Fitting a minibinder to a Chitinophagaceae virulence domain protein

The starting design is a 71-residue minibinder that rests three helices and a loop against a surface made mostly of loops. Its target is a bacterial virulence domain-containing protein from Chitinophagaceae.

Target sequence: MMNSVKVLLILFLFINTKVMAQSLPVDTFNSNDVQKPLIFYLTGDGGMNNFSRSFVKEWNSKGYPVAALNIKSYLWKGKTPDKAAADITGLLRRYINDWKRQSVVLIGYSLGADILPFVQTRLAADVSNHVSDVVLISPSATTDFKVHLLYGSDGVNVPAEINKLTKPTLVLFGNNEKNVPEKSIINKHVAILKVPGDHHYNNEVAMLVQQITDRL

Starting binder: EKLDDDELSHLRDMEPSPEEREWLERKIVLGEGDDDDDDEPYTEEERAEGREFLRLIDEHSEEIEEFRRRR

This is the structural model for those sequences.
Amino acid sequence: MMNSVKVLLILFLFINTKVMAQSLPVDTFNSNDVQKPLIFYLTGDGGMNNFSRSFVKEWNSKGYPVAALNIKSYLWKGKTPDKAAADITGLLRRYINDWKRQSVVLIGYSLGADILPFVQTRLAADVSNHVSDVVLISPSATTDFKVHLLYGSDGVNVPAEINKLTKPTLVLFGNNEKNVPEKSIINKHVAILKVPGDHHYNNEVAMLVQQITDRL
Amino acid sequence: EKLDDDELSHLRDMEPSPEEREWLERKIVLGEGDDDDDDEPYTEEERAEGREFLRLIDEHSEEIEEFRRRR
């Protein structure tokens, strides 16, 4: 027979498991600098790997509060654009209110950059009104809103969605990146910036963040 | 089998932490939980891709580590 301690541990695990199953894979790094906007960061398909951890740490070291959505975990099972926008609307409402931030910068890297335009065009208006800037780092031509561990797949047209954006938008590509869809991006709200490096910007994260902050 | 730089760069990016590896093995190898799970189960194709991914990570661990040190 199970004793009372084992029953309580089992019930505790069930409660925590249910809460964890309903929560989204977000890492948070708050800040006491009240003048900085919230950085809401969508990782690449590598998740919170060395590049993304360094990227988040660089923003946070400059006084920005950061909420990082781990795309590896979030898009392991595919999502629709509507589901992604609803989920991110909910996350943004929470952090804007809880951290008392009136301004948000949305940043997506690689797969995060692919899905972010589809999210921005579908954000609830109350949340979208807080978005001051969109930053897309190394978007590709297509996405199916799913992590592919080994090789990518076809999907919906990313530049076409970028062309619908009305927020001030910065799109970055590395100088050494090949076959980038920059010629398909035709939007007066979008500035395209070519930055030294490959798809990882030669891991020069401080330089990458500086390029962005100089243009916010 | 030898991987090119793009393949090694991808594996380095995707290399799981110990916690992520446990999560991947639970989700891919063992499937979803059983109760109250509204998520669709992983297909066998998705699970096979996950198994192949973990095999490549393990098989090429020295190459990935060398690639990381080149920074």

On the binder's first helix, H10 and M14 lie against target L149, while D13 hydrogen-bonds to target N49 and H200. The second helix gathers W23, L24 and I28 around target W76 and pairs E20 with target K72. The third lays E49 and F53 across target L149 and L150.

Each candidate adds substitutions to the best design so far, the current lead, and is compared with it. All structures and binding effects here are computed, and it would take experiments to confirm them.

The first candidate, S9R/M14I, is predicted to be a far poorer binder than the starting design. Binder S9 only brushes target H200, but M14 fits against target D45 and L149 and makes a backbone hydrogen bond to K72. The variant has no reliable modelled position. Branched isoleucine may fit badly where flexible methionine lies, though the new arginine could also be responsible.

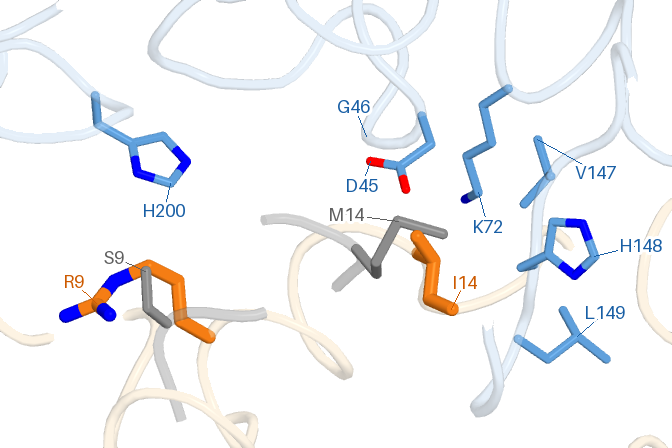
Binder M14I and S9R near target D45, K72, L149 and H200, with old side chains in gray, new ones in orange and target residues in blue. Here and below, any dashes link polar atoms that lie close in one sampled model; the discussion ignores those that don't recur across predictions.

The predicted grip of the D13H/G50I variant loosens sharply. It replaces the aspartate that bonds to target H200 and adds bulk at a third-helix glycine that grazes target L149. Either change could crowd the interface, but no dependable arrangement emerges to show which.

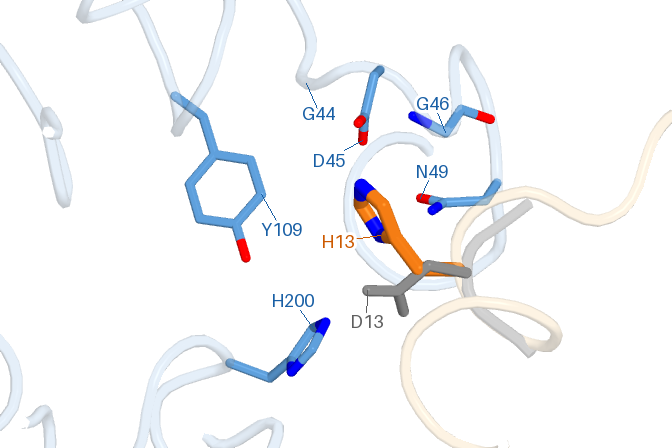
Binder D13H, overlaid on the earlier design's pose, near target D45, N49 and H200.

The D13E/E46S/L56F variant shows greatly reduced binding in the prediction. It lengthens the acid facing target H200, removes the one paired with target K146, and puts a ring at the edge of target L150. Its placement is too uncertain for the contacts to explain the loss.

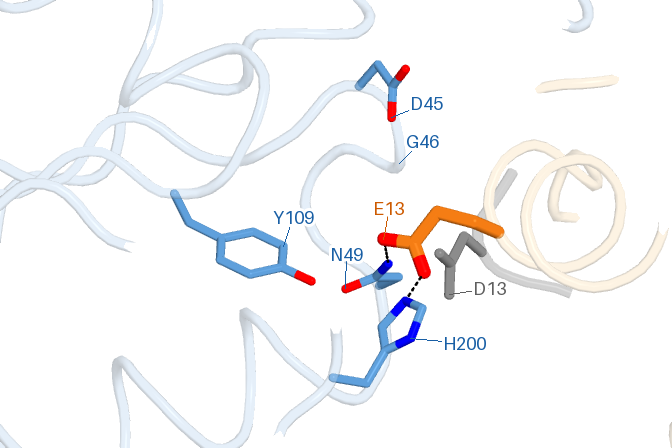
Binder D13E beside target D45, N49 and H200.

With M14A/L56M, the binder is expected to hold the target much less firmly, and again its position is unresolved. Alanine removes most of the side chain that lies on target D45 and L149. That seems a likelier cause than altering binder L56, which hardly reaches target L150, but the two are not tested separately.

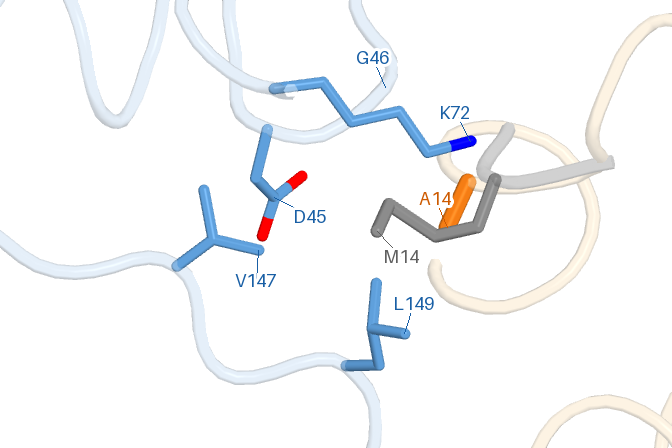
Binder M14A among target D45, K72 and L149.

Where D34P/E49L is made, the binder's predicted affinity climbs. Binder position 34, in a loop, has no lasting target contact before or after. On the third helix, E49 hydrogen-bonds to the backbone of target L149 and L150, whereas the new leucine nestles against target W76 and L149. A nonpolar side chain plausibly suits those greasy neighbours, though proline may also help by stiffening the loop.

The binder also shifts: its M14 and E20 settle against target K72, and its E46 exchanges a salt bridge to target K146 for a backbone hydrogen bond to W76. Binder Y42 and E52 lose their packing against target W76 and L150, respectively. Both substitutions pass into the current lead.

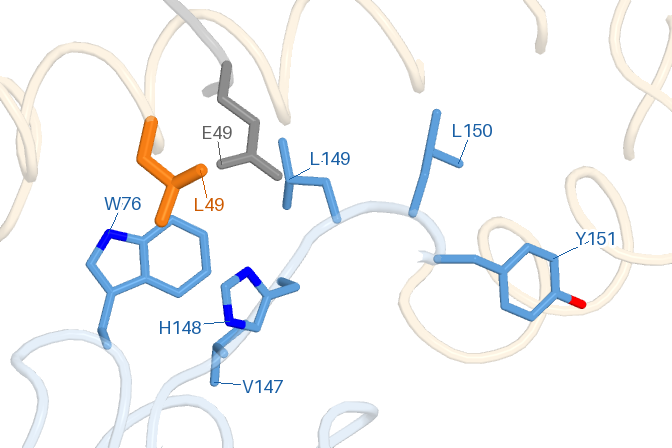
Binder E49L with target W76, L149 and L150.

Predicted affinity for the L24F variant goes up. This second-helix position leans on target W76 with either side chain, so the partner is unchanged. Phenylalanine probably offers the tryptophan ring a broader, flatter surface than leucine does. As the only change, L24F earns the credit and is carried forward.

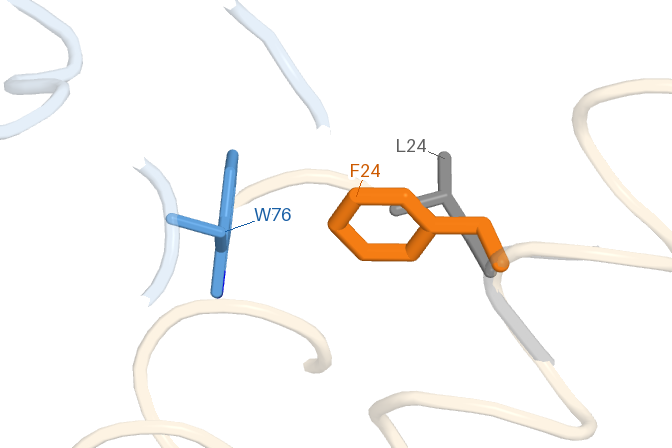
Binder L24F next to target W76.

H10K/F53Y gives a binder predicted to be better than the current lead. By now binder H10 hydrogen-bonds to target D45 and the backbone of H148 and L149. Lysine keeps the backbone bonds and, being more reliably charged than histidine, forms a salt bridge with D45. At binder position 53, tyrosine preserves the ring's contact with target W76 and L149 while adding packing and a hydrogen bond to K72. Either or both could account for the gain, and both stay.

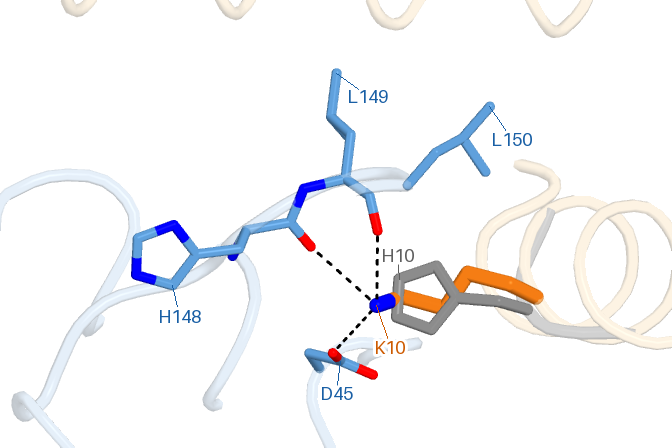
Binder H10K with target D45, H148, L149 and L150.

The modelled grip of the L11A/P41E/G50T variant loosens greatly. Shortening binder L11 ends its contact with target L150, and binder E7 and M14 come away from target L150 and L149, respectively. Binder position 41 keeps its backbone bond to target K77. The new threonine hydrogen-bonds to target W76, but binder E46 loses its own bond there. Poorer coverage of the target's leucines is a reasonable explanation, and the current lead stands.

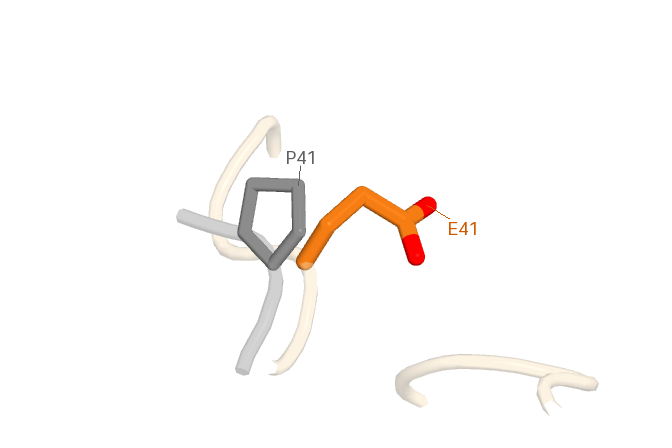
Binder P41E, with no target residue near enough to be drawn.

The D13V/E52L variant shows reduced predicted binding. Valine retains the backbone hydrogen bond to target N49 but loses the aspartate's bond and packing with H200. Leucine at binder position 52 only skims target L149, where glutamate lies snugly. Nearby contacts rearrange too, with binder L11 leaving target L150. Greasier side chains do not automatically pack better, and these are dropped.

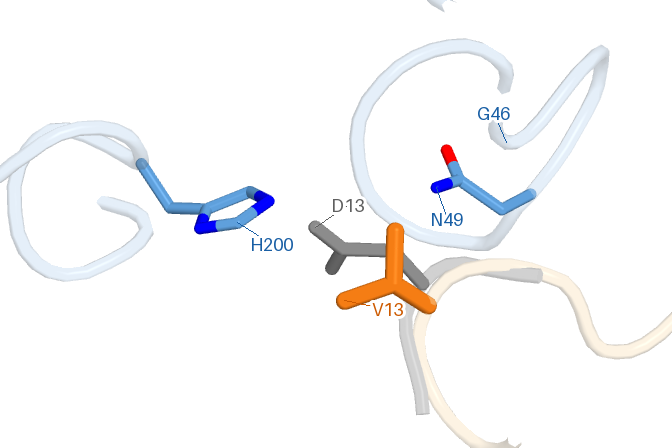
Binder D13V near target G46, N49 and H200.

With R12Y/R71Q, the binder is expected to hold the target about as firmly as before. Binder position 12 trades a glancing contact with target H200 for one with target N50, and position 71, at the binder's tail, grazes target N203 either way. Such marginal contacts fit the neutral result, and the current lead keeps its arginines.

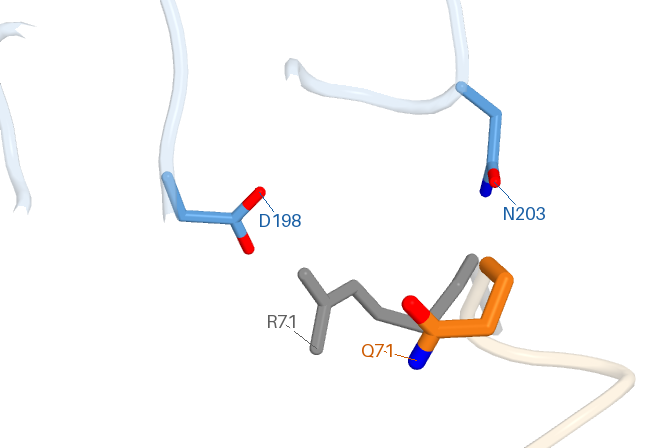
Binder R71Q near target D198 and N203.

Where P41F/R71W is made, computed affinity falls steeply. Binder P41 bonds through the backbone to target K77, and R71 sits at the fringe near target N203. With large rings at both loop positions, no trustworthy complex is predicted. Losing proline's rigidity might matter, but the contacts cannot settle it.

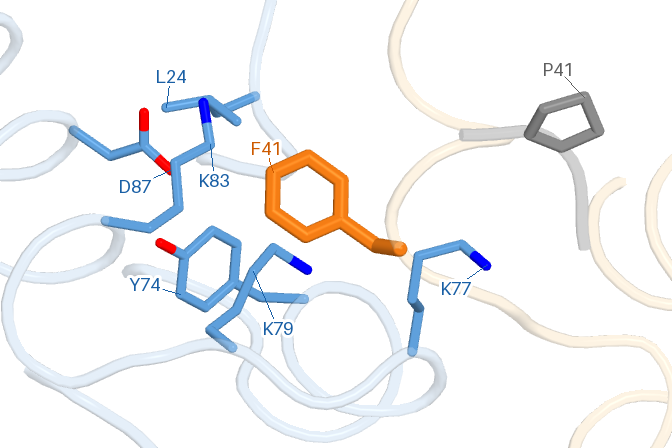
Binder P41F, overlaid on the earlier design's pose, near target Y74, K77 and K79.

Predicted affinity for the K10T/D13E/M14Y variant goes far down. Some of its contacts look attractive: glutamate adds a hydrogen bond to target N49, and tyrosine adds bonds to target D45 and the L149 backbone. Threonine, however, gives up lysine's salt bridge to target D45 and its bonds to the H148 and L149 backbone. It touches target L150 instead, while binder E7 and L11 lose that contact. The new bonds apparently cannot make up for the disruption along the first helix.

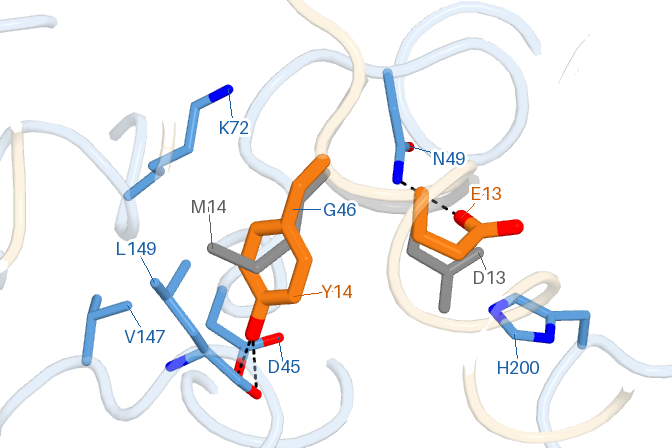
Binder M14Y and D13E among target D45, N49, K72, L149 and H200.

F24D is predicted to make a poorer binder than the current lead. Binder F24 now rests on both target K72 and W76. Aspartate forms a salt bridge with the lysine but abandons the tryptophan, and binder M14 loses its backbone bond to K72. Together with L24F, this suggests that nonpolar surface is worth more here than an extra charge pair.

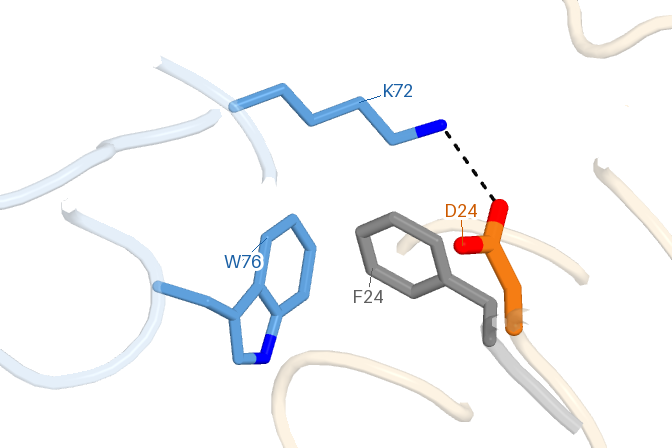
Binder F24D with target K72 and W76.

The predicted grip of the E7Q/E15R/E46D variant tightens. Glutamine at binder position 7 stays against target L150 and adds a hydrogen bond to its backbone, perhaps because an amide can donate a hydrogen where a carboxylate cannot. Binder position 15 loses a faint contact with target K72. Binder D46 keeps the backbone bond to target W76 and the packing against K77, but switches its salt bridge from K77 to K146.

Elsewhere, binder L3 reaches target L150 and binder R12 bonds to target H200, while binder P41 loses its bond to target K77. The gain cannot be assigned to one substitution, and all three join the current lead.

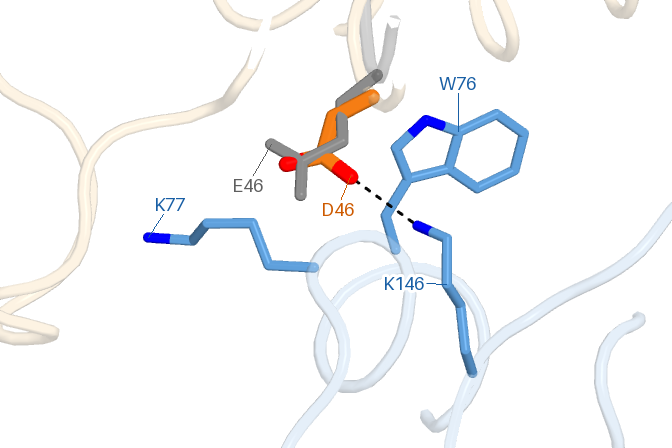
Binder E46D with target W76, K77 and K146.

The I28N/G50N variant shows weaker computed binding. Binder I28 lies against target W76, and asparagine there makes no stable contact. The asparagine at binder position 50 does hydrogen-bond to W76, but binder D46 loses its backbone bond to that residue, and binder E20 and F24 stop packing against target K72. As with G50T, a new bond to the tryptophan comes with losses around it.

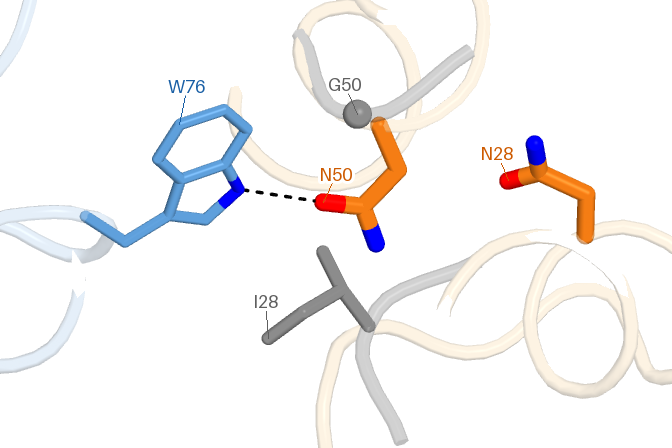
Binder G50N and I28N around target W76.

With D13P, the binder is predicted to hold the target far less firmly and cannot be placed with confidence. Proline removes the carboxylate that bonds to target H200. It also lacks the backbone hydrogen a helix normally uses, so it may distort the turn that meets target N49. This substitution alone is enough to cause the loss.

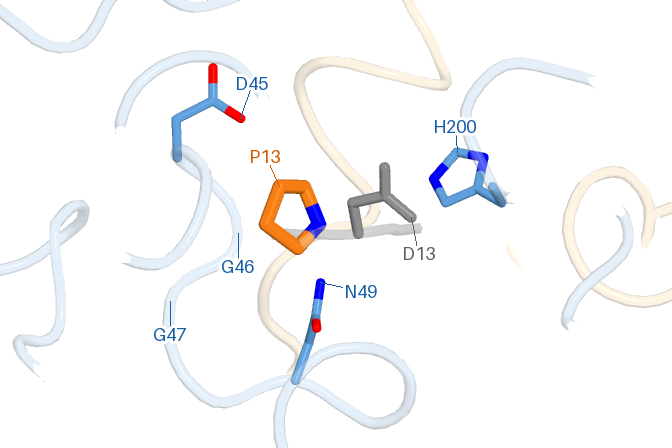
Binder D13P, overlaid on the earlier design's pose, near target D45, N49 and H200.

Where M14Q/E20L/Y42R is made, expected affinity drops a long way. The methionine on target L149 turns polar, the glutamate paired with target K72 loses its charge, and the tyrosine against target K77 becomes a positive residue beside a lysine. Each is a plausible liability, but there is no credible bound structure to distinguish them.

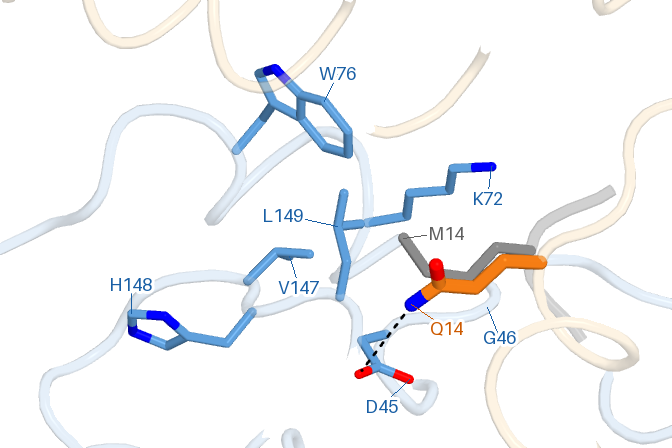
Binder M14Q among target D45, K72, W76 and L149.

Predicted affinity for the K10E/F24L variant goes down. Glutamate puts a negative charge close to target D45 in place of a salt bridge, and its backbone bonding moves from target H148 and L149 to L150. Leucine still touches target W76 but no longer K72. Binder Q7 also loses its bond to target L150, and binder R71 its salt bridge to target D198. Repulsion and reduced packing probably both contribute, and neither substitution is kept.

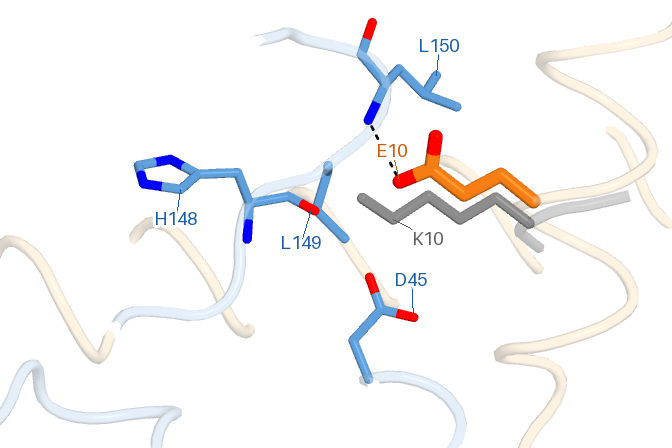
Binder K10E with target D45, H148, L149 and L150.

The best design overall carries E7Q/H10K/E15R/L24F/D34P/E46D/E49L/F53Y. It is predicted to bind far better than the starting design, with a confidently modelled interface.

Final binder: EKLDDDQLSKLRDMRPSPEEREWFERKIVLGEGPDDDDDEPYTEEDRALGREYLRLIDEHSEEIEEFRRRR

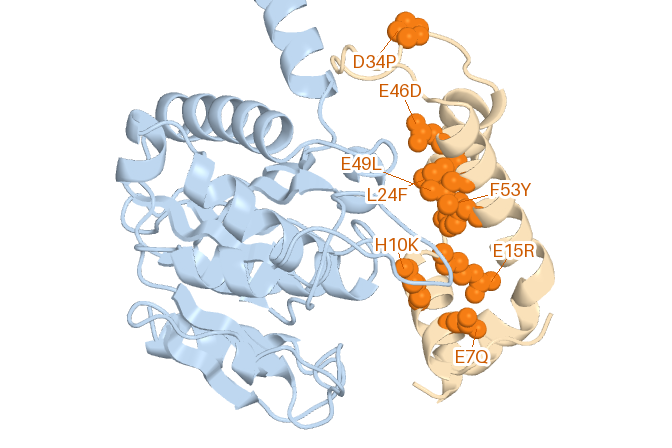
The whole final complex, with the target in pale blue, the binder in pale orange and side chains that differ from the start as orange spheres.

For this target, the predictions favor broad nonpolar coverage of W76, L149 and L150. Binder F24 and I28 cover the tryptophan, with an aromatic ring the best of the options tried at 24. Binder L49 and Y53 span target W76 and L149, while binder L3, L11, M14 and L56 cover the leucine pair.

Around that patch, the favored design matches charges: binder K10 with target D45, binder E20 with target K72, and binder D46 with target K146. It also keeps a short acid at binder position 13 for target H200, an amide at 7 for the target L150 backbone, and a tyrosine hydroxyl at 53 for target K72. Most of these are tested only in combination, so their individual worth is less certain.

The predictions argue against proline at binder position 13 and aspartate at 24. With less certainty, they also discourage an acid at 10, trimming L11, a polar residue at 28, and replacing M14 or G50. Extra hydrogen bonds tend not to help predicted binding when they come at the cost of packing around the target's tryptophan and leucines.